Shaping a nanobody for a bacterial DNA polymerase beta domain

The surface this nanobody covers lies on a bacterial DNA polymerase beta domain protein region. It spans helices, strands and loops, and mixes aromatic and aliphatic side chains with charged ones, most of them acidic.

Target sequence: MLDLSPTEQAEIREILARILPEKTEAWVFGSRATSRARRFSDLDLLIRADAPLSFGMLAELEEAFSESDLPFRVDVVDAHRISDEFRAHITAELQHFPVNAGGR

Starting nanobody: EVQLVESGGGLVQPGGSLTLSCAASGFSISIYLIAWYRQAPGKKRELVAGITADGKGEYMDSVKGRFTISRDNAKNSVYLQMNSLRAEDTAVYYCATKYPRGPDVERVWGQGTLVTVSS

Modelled complex:
């Protein structure tokens, strides 16, 4: 169960859908995926598109999240840029976060 | 304990060069992406460059062609070579990584190193 309110989830989903390519998948990991978050703990998102996200797109995401109404920072990790060892470390904790609700 | 420590900042004239270092302790950088961020007074911290575990460097457009990121796993360090420095590059520079601790993942930041480009 994700440690995010419905309003927070909707805002995160809107930002991801606006900036990320279609067919992009997202997961939450870290403290908000394991019910250990404090109110202002960072949100950690793992993102997977068909190809690595450009640094410009990552910066656009960071700017959008920083200008949002969310009370915490959102850190975005590109699945194409992590080592196999790091991926294995977080895999048991991943919780899917639907990005393309509504089919686009 | 897990730490990143930046060094190499200083005062340079426009057009000058500096090399920043990011030394890690308490863990091996060999499997981690390391990124450089910078924060100018009154501005948000912004991504500058990053280097993957495999050694692939990527850059924001504002620094592309002027900055080069590299890693030396044997020295447990990452470097940022900054050339053709401009006044807008003035900032505190930080290195960062994401480090797993059991079920949690934490962003680890260094304390920062100040780069001043005087006009």
């Amino acid at each position: 169960m994700l440690d995010l309110s419905p309003t927070e989830q909707a805002e995160i989903r809107e930002i991801l859908a606006r900036i990320l390519p279609e067919k992009t998948e997202a997961w939450v990991f870290g403290s908000r995926a394991t019910s250990r978050a404090r109110r202002f703990s960072d949100l950690d998102l793992l993102i997977r598109a068909d190809a690595p996200l450009s640094f410009g797109m990552l910066a656009e995401l960071e700017e959008a999240f920083s200008e949002s109404d969310l009370p915490f920072r959102v850190d975005v990790v590109d699945a194409h840029r992590i080592s196999d060892e790091f991926r294995a470390h977080i895999t048991a904790e991943l919780q899917h976060f639907p990005v393309n609700a509504g089919g686009r | 304990e897990v730490q990143l420590v930046e060094s190499g900042g200083g005062l340079v004239q426009p057009g000058g060069s500096l090399t920043l270092s990011c030394a890690a302790s308490g863990f091996s950088i060999s499997i981690y992406l390391i990124a450089w961020y910078r924060q100018a007074p009154g501005k948000k911290r912004e991504l500058v460059a990053g280097i993957t575990a495999d050694g692939k460097g990527e850059y924001m457009d504002s620094v592309k062609g002027r900055f080069t990121i590299s890693r030396d796993n044997a020295k447990n360090s990452v470097y940022l070579q900054m050339n053709s420095l401009r006044a807008e590059d003035t900032a505190v520079y930080y290195c960062a990584t994401k480090y797993p601790r059991g079920p949690d993942v934490e962003r680890v930041w260094g304390q920062g190193t100040l780069v001043t480009v005087s006009s």

The target's helices contribute F55, E62, E85, F86, H89 and I90, its strands D44, D75 and V77, and its loops F29, R81 and S83. However plausible they look, all structures and binding effects here are computed, not measured. Each candidate is built on and compared with the baseline, the best design so far. CDR1, CDR2 and CDR3 are the nanobody's variable loops.

1. What does I31H do in CDR1? Predicted binding is essentially unchanged, and the starting design remains the baseline. A greasy, branched side chain becomes a polar ring, but neither version can be placed on the target with confidence, so there are no contacts to compare.

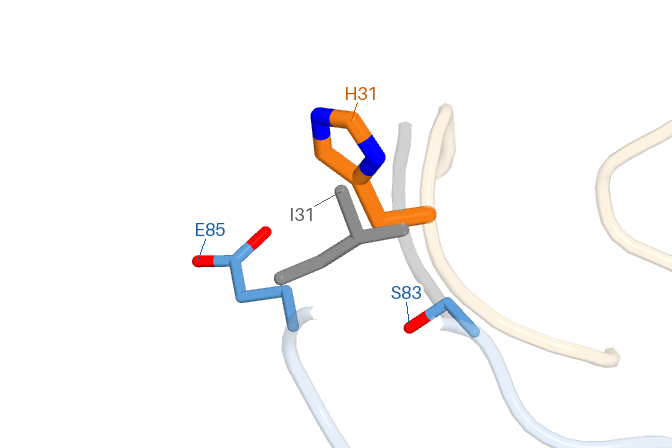
I31H near target S83 and E85, with the old side chain in gray, the new one in orange and target residues in blue. These views use one predicted model apiece and draw its polar contacts as dashes; a bond that most other predictions lack is treated as absent in the text.

2. How does E58V fare in CDR2? It comes out behind in the prediction and is dropped. Valine removes both the negative charge and the reach of glutamate. With no reliable pose before or after, it is unclear which loss matters.

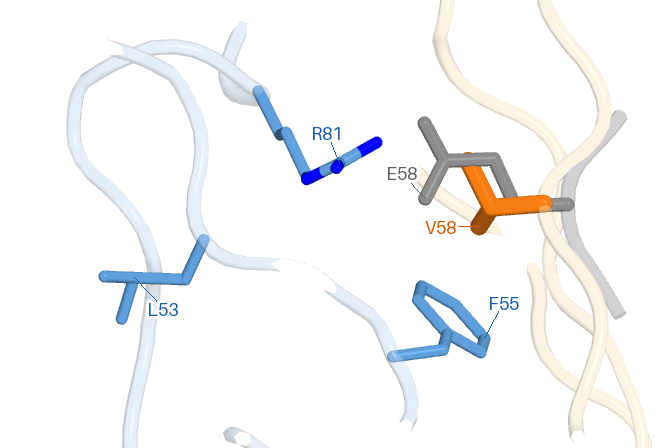
E58V beside target L53, F55 and R81.

3. What about Y59I/K98V/V105I, across CDR2 and CDR3? Predicted binding is reduced, so the baseline stands. All three positions receive branched hydrophobic side chains, at the cost of an aromatic ring and a positive charge. The binding mode is still uncertain and offers no explanation.

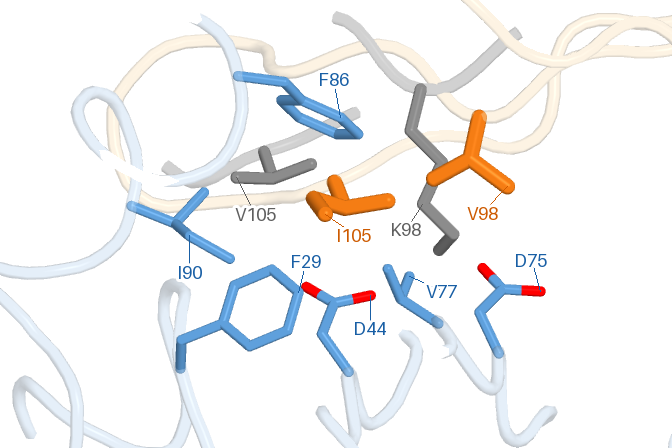
V105I and K98V with target F29, D44, D75, V77, F86 and I90.

4. Does G102A/D104I/R107Y make a difference in CDR3? It is expected to reduce affinity and is set aside. The loop trades a flexible glycine and two charges for more hydrophobic surface, yet still has no well-defined position on the target. No single change can be blamed.

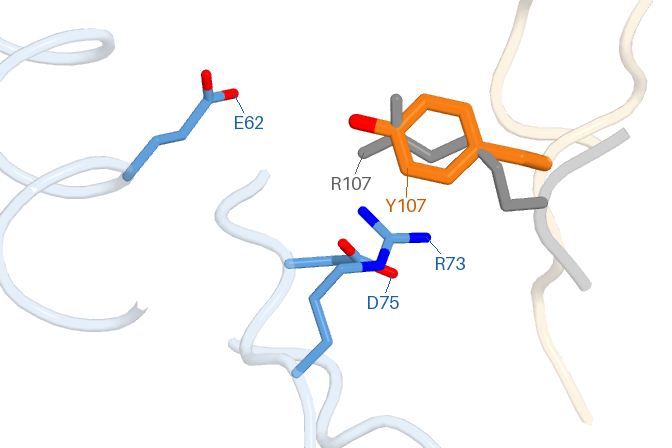
R107Y near target E62, R73 and D75.

5. What happens with P100W in CDR3? Predicted binding is improved, and this becomes the baseline. A confident pose now appears, with W100 resting against target F29, F86, H89 and I90. Tryptophan's broad ring probably suits this largely aromatic patch because it covers surface that a compact proline cannot. Removing proline may also free the loop's backbone.

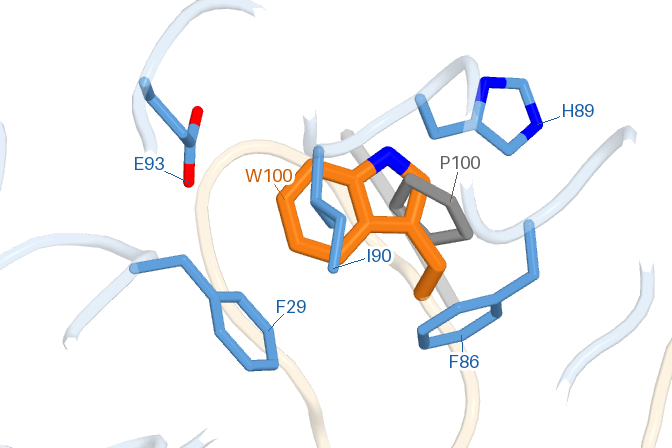
P100W among target F29, F86, H89, I90 and E93.

6. Where does L33S in CDR1 leave the design? It comes out ahead in the prediction and is kept. Leucine lies against target R81, whereas serine meets target F55. Binder T52 also reaches F55, and binder E58 gains a hydrogen bond to its backbone. Other contacts disappear, including binder Y32 with target F86 and binder M60 with target F55. The smaller residue may let CDR2 settle closer to the target.

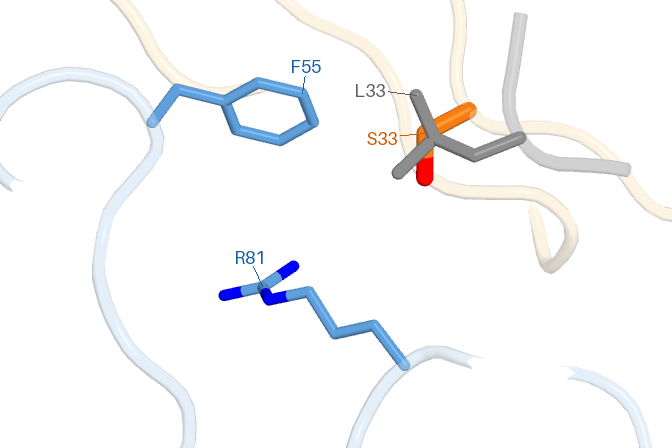
L33S with target F55 and R81.

7. What follows from I34D/T52F/E58P in CDR1 and CDR2? Predicted binding is reduced, and none is kept. The pose shifts, and the new F52 touches target F55, L58 and R81. Proline, however, gives up both the salt bridge from binder E58 to target R81 and the hydrogen bond to the F55 backbone. D34 has no stable target contact and puts a charge where nanobodies usually bury a side chain. Either cost could outweigh the added packing.

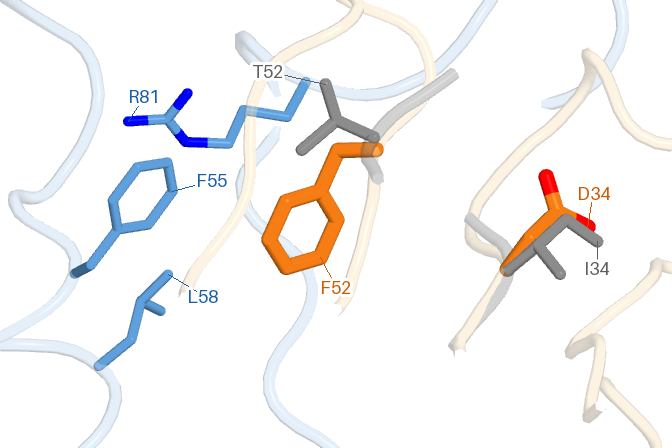
T52F and I34D near target F55, L58 and R81, with the old binder overlaid on the new pose.

8. How does the reversal W100P compare? It falls behind in the prediction, so tryptophan stays. In this baseline W100 covers target F86 and H89, while proline reaches only F86. The swap has now been made alone in both directions, and both results support a large ring at this CDR3 position.

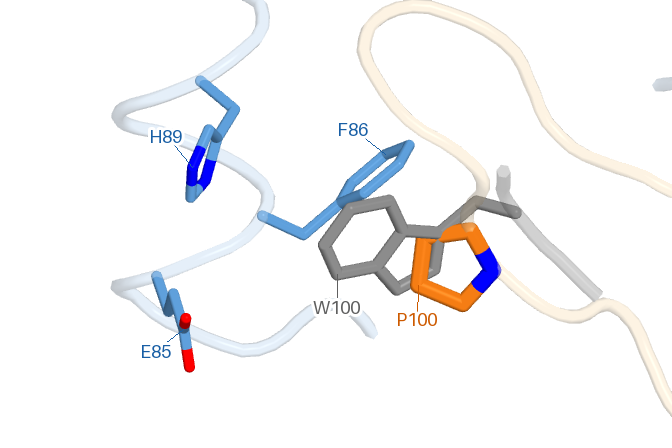
W100P beside target E85, F86 and H89.

9. What does I31H/A53S/K98L, one change in each CDR, bring? It is expected to enhance affinity, and all three enter the baseline. K98 forms a salt bridge with target E62 and a hydrogen bond to the target's V76 backbone. Leucine instead lies against target D75 and V77, while binder Y37 picks up a hydrogen bond to E62. Position 31 still touches target S83, and position 53 has no steady partner either way. Nonpolar packing on the strand is a plausible cause, though K98L is not isolated here.

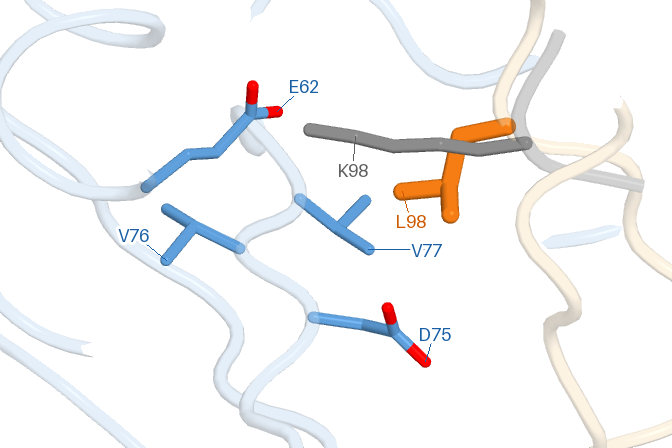
K98L with target E62, D75, V76 and V77.

10. And A35V/T52V/P103W, again spread over the three loops? Predicted binding is sharply reduced, and the candidate is discarded. P103 in CDR3 only skims the target's aromatic patch, and W103 does not settle into it, instead making a backbone hydrogen bond to target R36 in a shifted pose. Binder positions 33, 35 and 52 all leave target F55, and binder L98 loses target D75. The added bulk may be incompatible with the earlier fit.

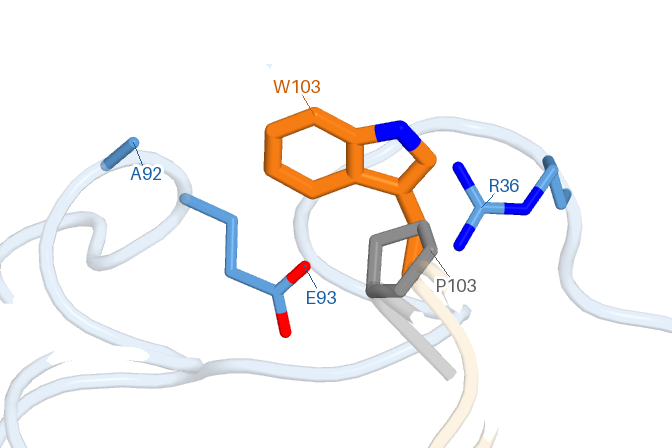
P103W near target R36, A92 and E93, with the old binder overlaid on the new pose.

11. What is the effect of E58D in CDR2? It comes out far behind in the prediction, so glutamate remains. Aspartate keeps the salt bridge to target R81 and still touches target F55, but loses the hydrogen bond to the F55 backbone. The pose moves, taking binder S33, A35 and T52 off F55. Since the charge is the same and the side chain is one carbon shorter, reach seems to matter, which also fits the result with valine.

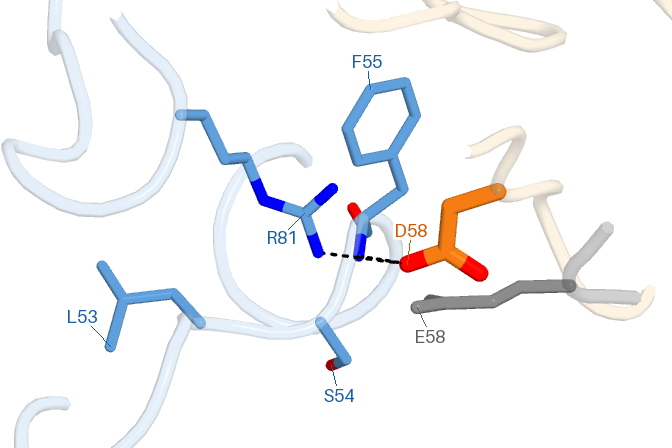
E58D beside target L53, S54, F55 and R81.

12. How does I51L/L98I/G102N play out in CDR2 and CDR3? It is expected to reduce affinity and is not adopted. Leucine at 98 sits against target D75 and V77, whereas isoleucine only grazes that strand. N102 gains packing with target F86 and H89, and position 51 remains marginal. Binder D104 also ends up near target E93. Looser strand contact and repulsion between these acids could both contribute.

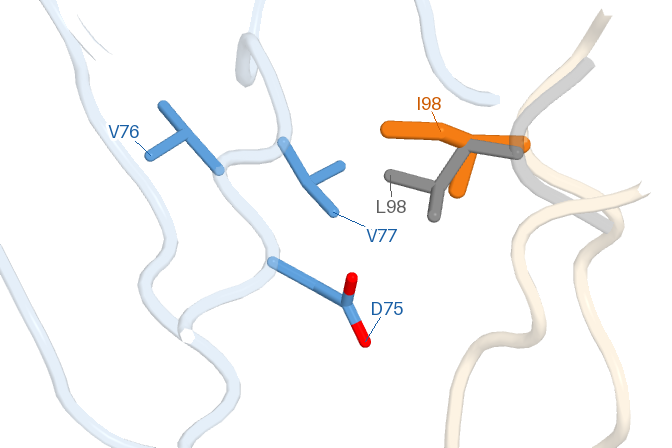
L98I against target D75, V76 and V77.

13. What does L98M do on its own? Predicted binding is about the same, and the baseline keeps leucine. Methionine holds the contact with target D75 but not the one with V77. This CDR3 site appears to accept either nonpolar side chain, perhaps because neither branches next to the backbone as valine and isoleucine do.

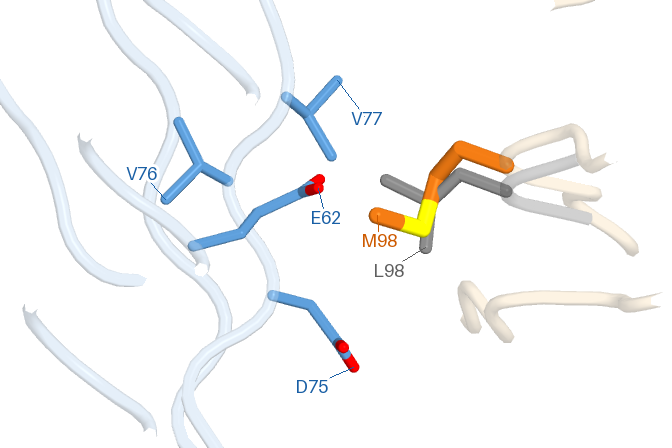
L98M with target E62, D75, V76 and V77.

14. Where does S33P/L98K/W100P land? It lands far behind in the prediction and is dropped. In the baseline, S33 meets target F55, L98 meets target D75 and V77, and W100 meets target I82 and F86. With all three replaced, the nanobody has no dependable pose. Losing tryptophan is unfavorable even alone, so it probably accounts for part of the decline.

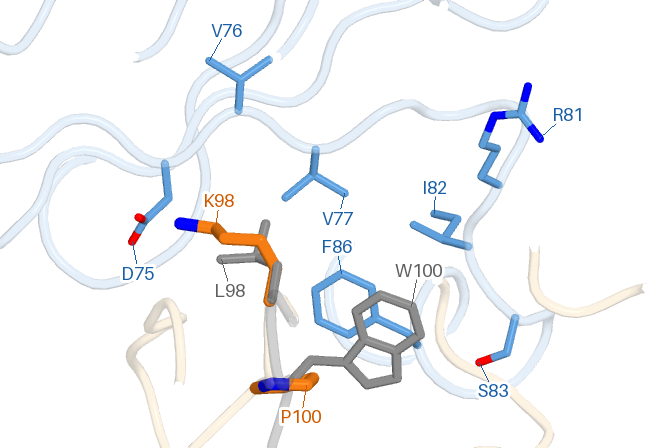
L98K and W100P near target D75, V77, I82 and F86, with the variant overlaid on the earlier design's pose.

15. What comes of G50N/G102V/V105I in CDR2 and CDR3? Predicted binding is greatly reduced, and the baseline holds. N50 and V102 make fuller contact than the glycines, with target F55 and H89 respectively. But V105 nestles among target F29, D44, D75, V77 and F86, while I105 touches only F29 and I90. The pose shifts, and binder K44 loses its salt bridge to target E67. Enlarging three residues at once may crowd the interface.

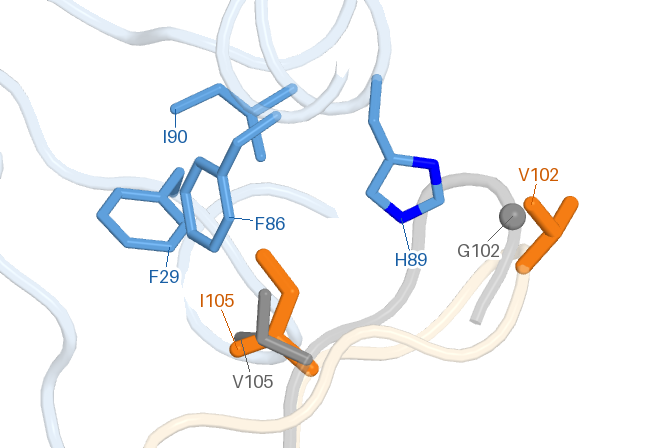
V105I and G102V near target F29, F86, H89 and I90, with the old binder overlaid on the new pose.

16. How does the design respond to V105T in CDR3? The change is expected to reduce affinity substantially, so valine stays. Threonine has nearly the same shape, with a hydroxyl replacing a methyl group. It keeps target F29 and forms hydrogen bonds to target D44 and D75, but loses the packing with V77 and F86. Those bonds probably fail to repay the lost hydrophobic contact and the cost of stripping water from polar groups.

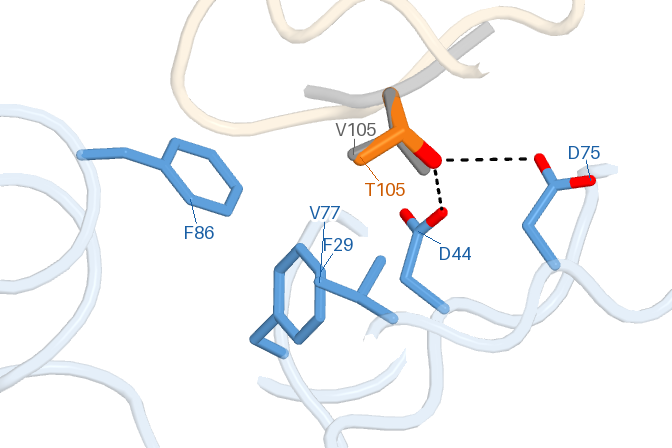
V105T among target F29, D44, D75, V77 and F86.

17. What about Y32N/G50I/R101S, with a change in every CDR? Predicted binding is improved, and all three are carried forward. G50 in CDR2 hardly reaches target F55, while isoleucine packs against both F55 and R81. The pose adjusts: binder H31 gains hydrogen bonds to target S83 and E85, while binder S33 and A35 leave F55. Positions 32 and 101 have no lasting target contact before or after. I50 offers the most direct explanation, but the other changes may act through loop shape.

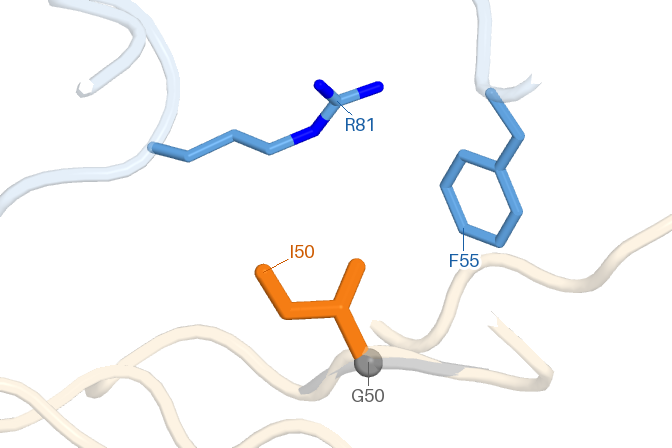
G50I with target F55 and R81, and the old binder overlaid on the new pose.

18. Does T52S/V105I/R107S in CDR2 and CDR3 alter the picture? It comes out far behind in the prediction and is rejected. In the baseline, T52 touches target R81, V105 sits against target F29 and F86, and R107 forms a salt bridge with target D75. The candidate can no longer be placed reliably. Every candidate carrying V105I has fallen behind, but always with other changes, so its share is unknown.

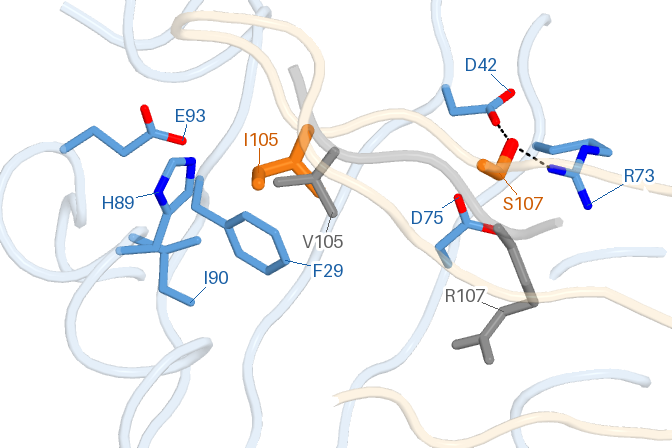
V105I and R107S near target F29, D42, R73, D75 and I90.

19. What does S33D do in CDR1? Predicted binding is strongly reduced, and serine is retained. S33 forms a hydrogen bond to the backbone of target R81. Aspartate bonds to the backbone of target S83 instead, and binder T52 loses contact with R81. Serine's hydroxyl can donate a hydrogen bond, which a carboxylate cannot. Together with the leucine comparison, this suggests a site suited to a small, uncharged residue.

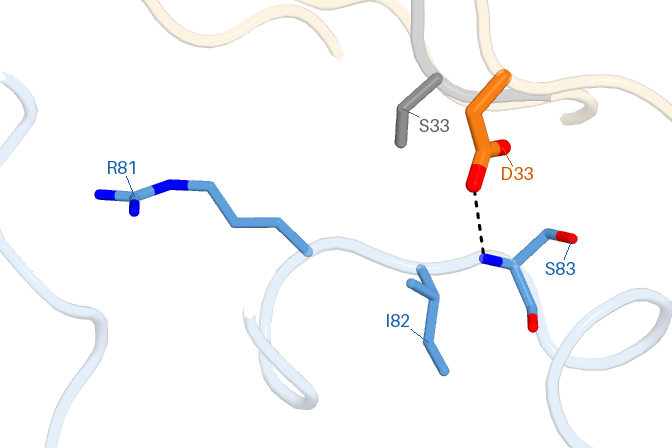
S33D beside target R81, I82 and S83.

The best design overall is candidate 17, which carries I31H/Y32N/L33S/G50I/A53S/K98L/P100W/R101S. It comes out far ahead of the starting nanobody in the prediction, with a confidently modelled interface.

Final sequence: EVQLVESGGGLVQPGGSLTLSCAASGFSISHNSIAWYRQAPGKKRELVAIITSDGKGEYMDSVKGRFTISRDNAKNSVYLQMNSLRAEDTAVYYCATLYWSGPDVERVWGQGTLVTVSS

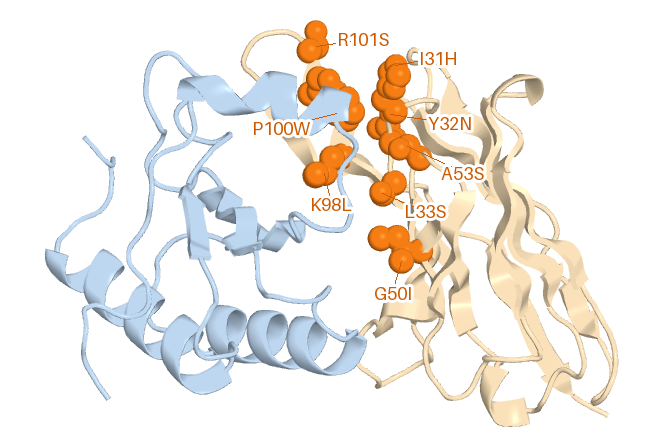
The final complex, with the target in pale blue, the binder in pale orange and side chains that differ from the start as orange spheres.

So what does this target want from a binder? In CDR3, the predictions favor hydrophobic side chains gathered around target F86. Binder W100 supplies a large ring against F86 and H89, V105 a small nonpolar group against F29 and F86, and L98 an aliphatic chain against V77 and F86. Methionine does about as well at 98 in an earlier baseline. Polar contacts flank this cluster, with binder R107 pairing with target D75 and the binder's G102 backbone bonding to target H89.

Around target F55 and R81, the predictions favor packing combined with a long acidic side chain. Binder E58 touches F55 and forms a salt bridge with R81, supported by I50 and T52 in CDR2 and by L47 and M60 in the framework. Another framework residue, R45, pairs with target E62. In CDR1, a small, neutral S33 bonds to the target's R81 backbone, while H31 engages target S83 and E85.

The evidence is firmest at binder positions 33, 58, 100 and 105, where single changes move the outcome. There the predictions argue against leucine or aspartate at 33, a shorter side chain at 58, proline at 100 and a hydroxyl at 105. Even swaps that look conservative, such as E58D and V105T, carry large predicted costs on this surface.